Mutating a minibinder against an EthD family reductase

The target, a bacterial EthD family reductase: MGNYTMVVFTSPVEGREDDYNDWYDNQHLGDVIAAAGFDRAERLRLTDIGTPTAGLHRYLALYQVETDDPESAWKGLLAAAGTDAMPMSDAIDLEKSSIGLFETITERRADR

The starting binder, 75 residues long: SLDLEAMERALREAYARVPDHPRLARLFPTAMRMLRRYRERSEAGLPPDAGILELYYAIFLNRVPKAVRERAAAQ

Modelled complex:
Amino acid sequence: MGNYTMVVFTSPVEGREDDYNDWYDNQHLGDVIAAAGFDRAERLRLTDIGTPTAGLHRYLALYQVETDDPESAWKGLLAAAGTDAMPMSDAIDLEKSSIGLFETITERRADR
Amino acid sequence: SLDLEAMERALREAYARVPDHPRLARLFPTAMRMLRRYRERSEAGLPPDAGILELYYAIFLNRVPKAVRERAAAQ
């Protein structure tokens, strides 16, 4: 049993950012959760705080699951992507995206 | 590791059987470019973009009729 995070850096097609965000927020997050069995997801937008490294994507999605079969989540994603269960938008520049499945190896909370 | 020759063959065979599909016509050149990039990075000893290639491959094949998809993947 482990805790996993699928980390997905993506960008909109130039000029299609509103369509990309609408699709991602209102449809895609839920489709990925359902297809791969994730417990929760969130979308993050890069801030300009700290003068971020050049070349970072402006958007990040994190999908989290506790499981003893993380490969099943990846296979579920592949089986659904592009089907009616997970329609893909033309507004995402998928070719330039980055994706990886990470395992939590250390967790620490602030002391209170 | 990914079997790039098998993936390329599956993509080409699937695309050949659905010649009038506008969405696949847009996806196919990108899929070929991603395969080439993966091969070039592997030959240069660089970390591959395996996850995105695999996802794009799945998206392409999932858009073809099931019988065509299954036959192409078996090659």
């Amino acid at each position: 049993m482990g805790n996993y995070t699928m980390v997905v850096f993506t960008s909109p097609v130039e000029g299609r950012e509103d369509d990309y965000n609408d699709w991602y927020d209102n449809q895609h997050l839920g489709d990925v959760i359902a297809a791969a069995g994730f417990d929760r997801a969130e979308r993050l937008r890069l801030t300009d705080i700290g003068t971020p490294t050049a070349g970072l994507h402006r958007y990040l999605a994190l999908y989290q699951v506790e499981t003893d079969d993380p490969e099943s989540a990846w296979k579920g994603l592949l089986a659904a992507a592009g089907t009616d269960a997970m329609p893909m938008s033309d507004a995402i520049d998928l070719e330039k995206s980055s994706i990886g499945l990470f395992e939590t190896i250390t967790e620490r909370r602030a002391d209170r | 590791s990914l079997d790039l020759e098998a993936m390329e063959r599956a993509l080409r065979e699937a695309y050949a059987r659905v010649p009038d599909h506008p969405r696949l016509a847009r996806l196919f050149p990108t899929a070929m470019r991603m395969l080439r990039r993966y091969r070039e990075r592997s030959e240069a000893g660089l970390p591959p973009d395996a996850g995105i290639l695999e996802l794009y491959y799945a998206i392409f094949l999932n858009r073809v009729p099931k019988a065509v998809r299954e036959r192409a993947a078996a090659q």

The site combines a helical stretch of the target (Trp74, Leu77 to Ala80), loop residues between Ala81 and Ser97, and strand residues Ser98 and Ile99. The binder's third helix lies along the largely hydrophobic part, while its second helix faces Asp90 and Glu95. Throughout, residues numbered 66 or lower are the binder's, and those numbered 74 or higher are the target's.

All structures and binding outcomes here are computed, not measured. Each variant is made from and compared with the current lead, initially the starting binder.

Is it true that Ala58→Leu, in the third helix, would leave binding unaffected?

Result: No, predicted binding drops. Leucine touches Leu78 just as alanine does, but binder Glu54 loses Trp74 and Leu55 loses Leu77. The extra bulk may lift neighboring residues off the target.

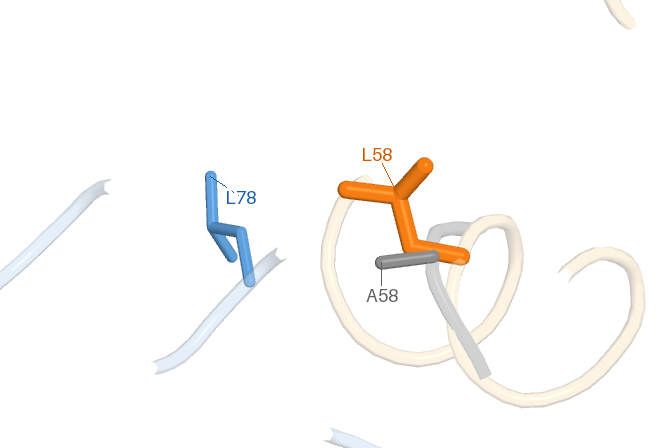
Ala58→Leu beside target Leu78, with the old side chain gray, the new one orange and target residues blue. In every panel, a dashed line is a polar contact in that particular model; the text counts only contacts that most of the models share.

If Leu55→Glu went into the third helix, would the complex be more or less stable?

Result: Less stable, in the model. Leucine rests against Leu77 and Leu78, whereas glutamate only grazes Leu78, Leu94 and Ile99. A carboxylate probably gains little on this oily surface for the water it must shed.

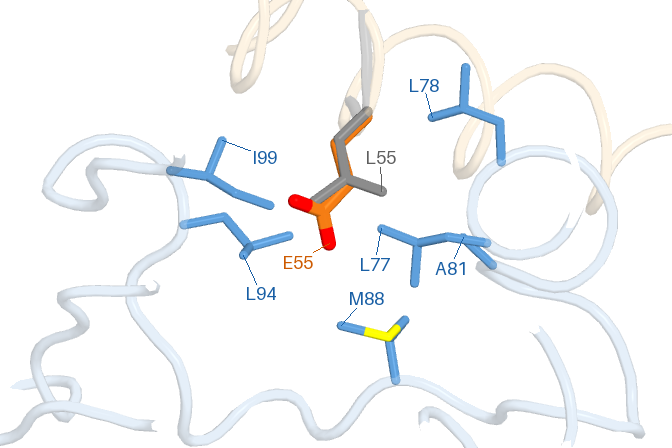
Leu55→Glu with target Leu77, Leu78, Met88, Leu94 and Ile99.

After Glu54→Val, also in the third helix, does binding go down?

Result: No, predicted binding rises sharply, and this becomes the current lead. Valine gives up glutamate's contact with Trp74, including a hydrogen bond, but keeps Leu78. Binder Ile52 now reaches Leu94, and Arg23 bonds to Asp90 and the Met88 backbone. A compact nonpolar group seems to suit this spot better than a charge, even a hydrogen-bonded one.

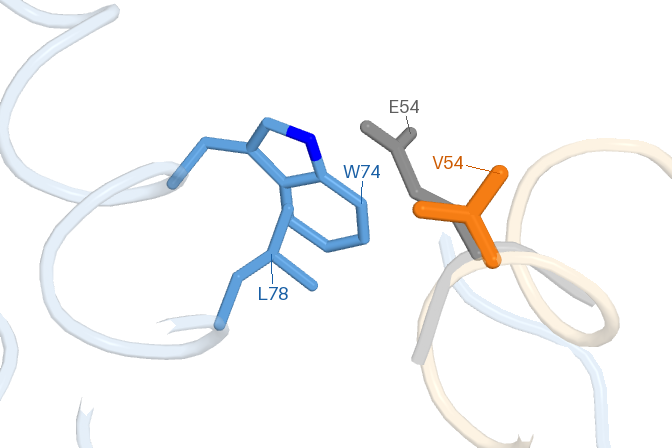
Glu54→Val beside target Trp74 and Leu78.

Would Ala58→Pro leave binding unchanged?

Result: No, predicted binding falls steeply. Proline still touches Leu78, but binder Ile52 loses Leu94 and Leu55 loses Leu77. Proline lacks the amide hydrogen a helix needs, so it may distort this stretch.

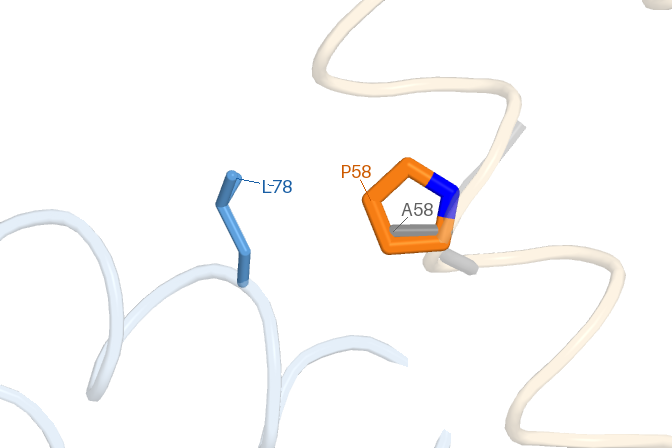
Ala58→Pro beside target Leu78.

With Arg23→Trp in the second helix, is the complex more or less stable?

Result: Less stable, by prediction. Tryptophan lies against Met88 and Asp90 but replaces neither arginine's hydrogen bond to the Met88 backbone nor its salt bridge with Asp90. Binder Arg37 also loses a salt bridge with Glu95. Bulk appears a poor substitute for charge here.

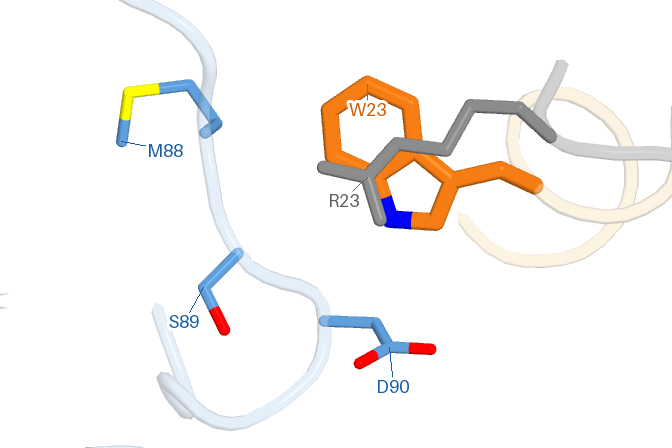
Arg23→Trp with target Met88, Ser89 and Asp90.

Does Asn62→Phe, in the third helix, reduce binding?

Result: Yes, it is predicted to do so severely, and the binder finds no reliable placement on the target. Asparagine hydrogen-bonds to the backbone of Leu78, Ala79 and Ala81 and touches Thr83. Its amide probably caps the end of the target helix, which a phenyl ring cannot do.

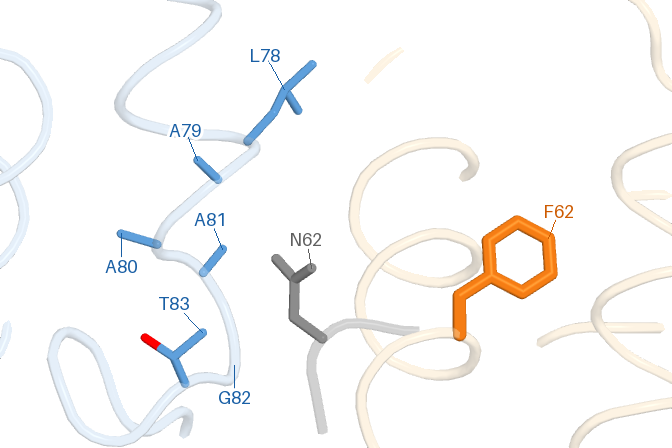
Asn62→Phe, overlaid on the earlier design's pose, with target Leu78 through Thr83.

Is it true that Ile52→Leu, in the third helix, would make no difference?

Result: No, modelled binding drops. Isoleucine touches Leu94, Ser97 and Ile99; leucine keeps Ser97 but trades the hydrophobic partners for Glu95. The side chains are the same size, so the position of the branch likely matters.

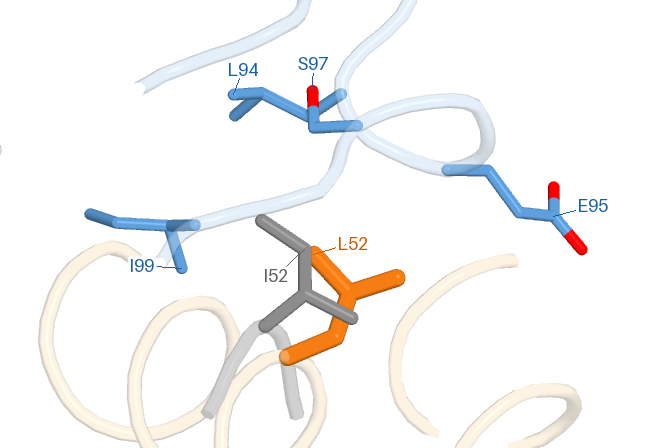
Ile52→Leu with target Leu94, Glu95, Ser97 and Ile99.

If Arg33→His went into the second helix, would the complex gain or lose stability?

Result: It is predicted to lose a great deal. Arginine forms a salt bridge with Glu95, which histidine hardly reaches. Shorter and mostly uncharged, histidine seems unable to serve as the partner for this acid.

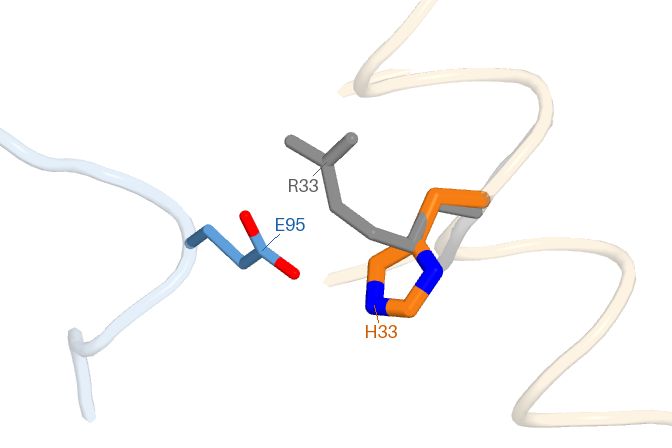
Arg33→His beside target Glu95.

After Arg23→Met and Asn62→Glu together, does binding go down?

Result: Yes, predicted binding falls steeply, and the model cannot place the binder with confidence. Methionine cannot form a salt bridge with Asp90, and glutamate cannot donate hydrogen bonds to the backbone around Ala79. Either mutation, or both, could be responsible.

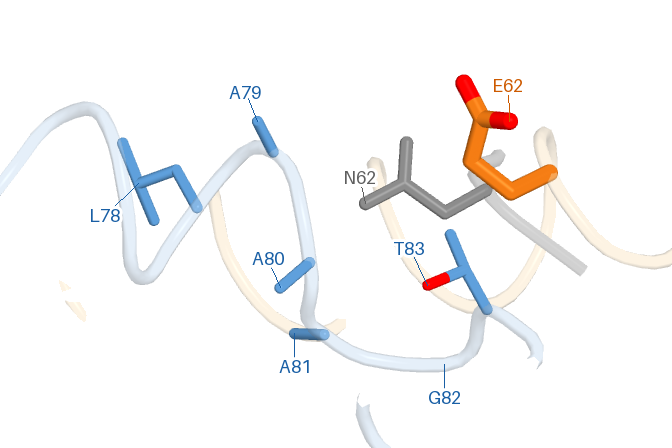
Asn62→Glu with target Leu78 through Thr83.

Would Gly51→Leu, in the third helix, leave binding unaffected?

Result: No, computed binding drops sharply. Leucine presses against Trp74 and Ile99, which glycine only skims, and binder Tyr56 gains a hydrogen bond to the Glu95 backbone. Yet binder Thr30 loses Glu95, Ile52 loses Leu94 and Leu55 loses Leu77. The added side chain seems to act as a wedge.

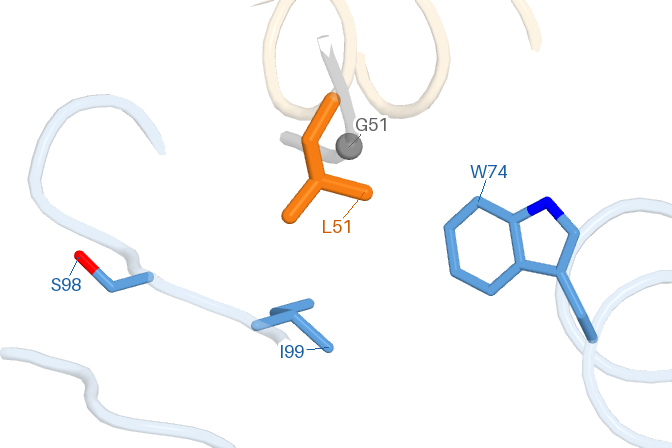
Gly51→Leu with target Trp74, Ser98 and Ile99.

With Arg37→Lys in the second helix and Ala58→Pro in the third, is the complex more or less stable?

Result: Much less stable, in the model. Arginine bonds to both the backbone and side chain of Glu95, while lysine makes no lasting contact. Proline only brushes Leu78 and Ala81. Since Ala58→Pro is very costly alone, the lysine's share is uncertain.

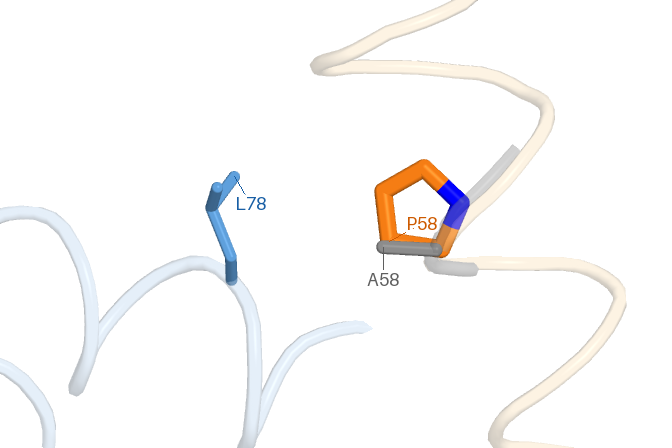
Ala58→Pro, from the double variant, beside target Leu78.

Does Leu55→Phe lower binding?

Result: No, predicted binding rises, and this becomes the current lead, retaining Val54. The ring leaves Leu78, keeps Leu77 and extends to Ala81, Met86, Met88, Leu94 and Ile99. It appears to fill a hydrophobic hollow more completely, outweighing the loss of binder Arg37's salt bridge with Glu95.

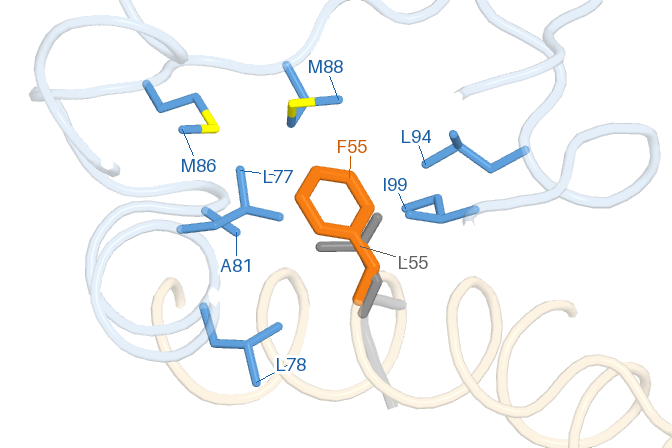
Leu55→Phe among target Leu77, Leu78, Ala81, Met86, Met88, Leu94 and Ile99.

Is it true that Ala58→Leu would leave binding unaffected now that Val54 and Phe55 are present?

Result: No, predicted binding drops a long way. Again leucine touches only Leu78, while binder Ile52 loses Leu94 and Ile99, and Asp49 loses Ser98. This position seems short of room in either background.

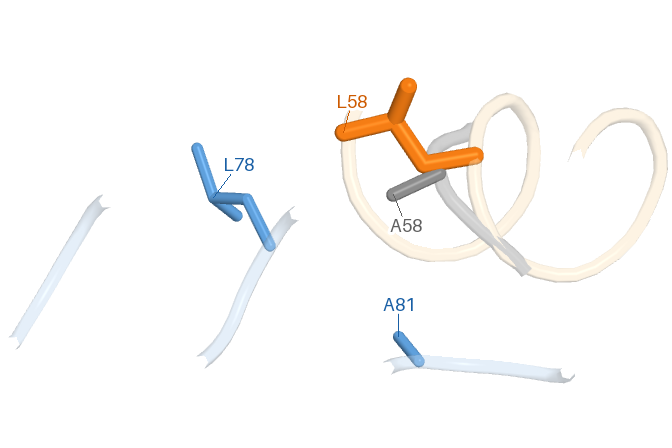
Ala58→Leu beside target Leu78 and Ala81.

If Ile59→Val went into the third helix, would the complex be more or less stable?

Result: About equally stable, by prediction, and the current lead stays. Valine loses Gly82 but keeps Ala81 and Met88, so isoleucine's extra carbon apparently contributes little.

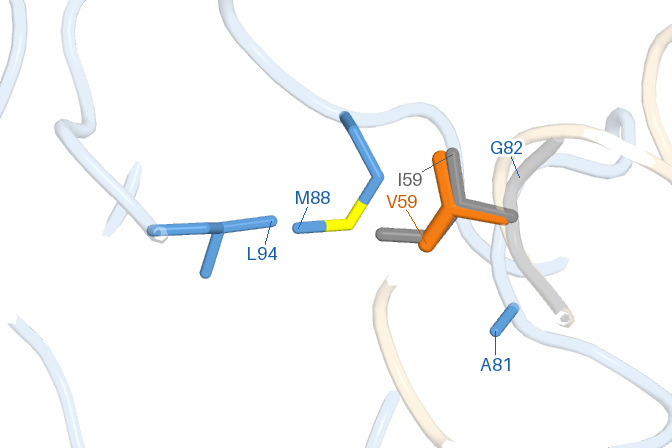
Ile59→Val with target Ala81, Gly82, Met88 and Leu94.

After Ala25→Arg, in the second helix, does binding go down?

Result: No, predicted binding stays about level, and the mutation is not kept. Neither side chain makes sustained contact with the target, so the new charge seems to have no partner.

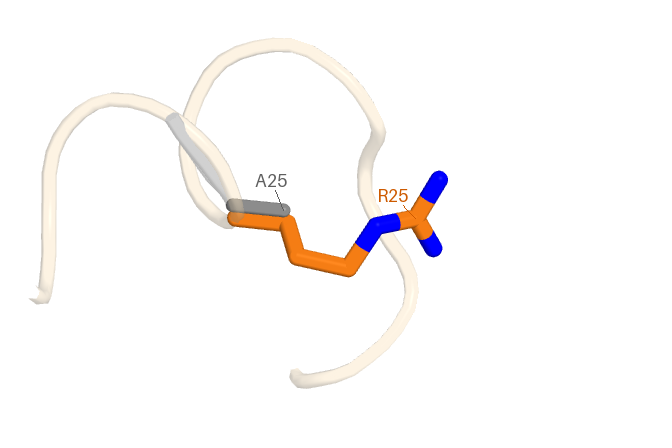
Ala25→Arg, with no target residue near enough to draw.

Would Arg63→Gln and Pro65→Glu, both in the third helix, leave binding unchanged?

Result: No, predicted binding rises, and both mutations are kept. Glutamine hydrogen-bonds to the Gly82 backbone, which arginine only grazes in the current lead. Position 65 stays clear of the target, though removing proline may steady the helix. Neither mutation is tried alone, so the credit cannot be divided.

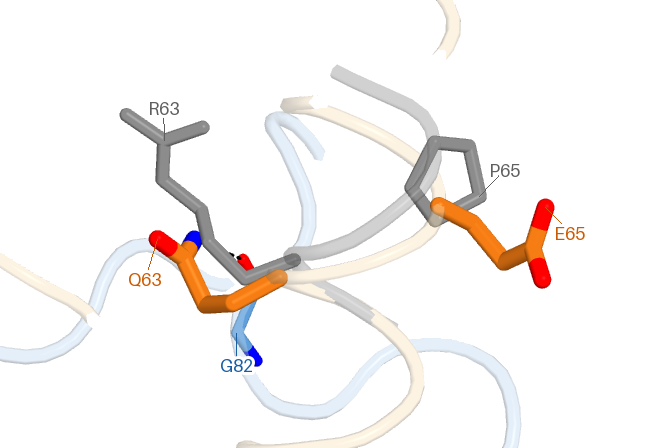
Arg63→Gln and Pro65→Glu, with target Gly82.

The best design overall carries Glu54→Val, Leu55→Phe, Arg63→Gln and Pro65→Glu. It has a confidently modelled interface and is predicted to bind far better than the starting binder.

Its sequence: SLDLEAMERALREAYARVPDHPRLARLFPTAMRMLRRYRERSEAGLPPDAGILVFYYAIFLNQVEKAVRERAAAQ

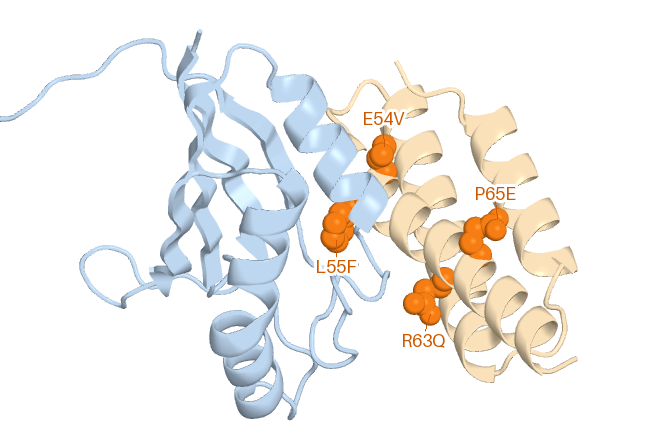
The final complex, target pale blue and binder pale orange, with side chains that differ from the start as orange spheres.

The predictions favor a closely fitted hydrophobic face on the binder's third helix. That means an aromatic ring at 55, between Leu77, Met88 and Leu94; a compact nonpolar residue at 54, by Trp74 and Leu78; isoleucine at 52; and isoleucine or valine at 59. Gly51 and Ala58 are best left small.

Around that face, they favor specific polar partners: Asn62 for the backbone at the end of the target helix, Arg33 for Glu95, and arginine over tryptophan at 23, although that residue is not among the final design's main contacts. Gln63, facing Gly82, is supported only together with Glu65. What they disfavor is acidic residues at 54 or 55, added bulk at 51 or 58, proline at 58, and giving up the amide at 62 or the long positive side chain at 33.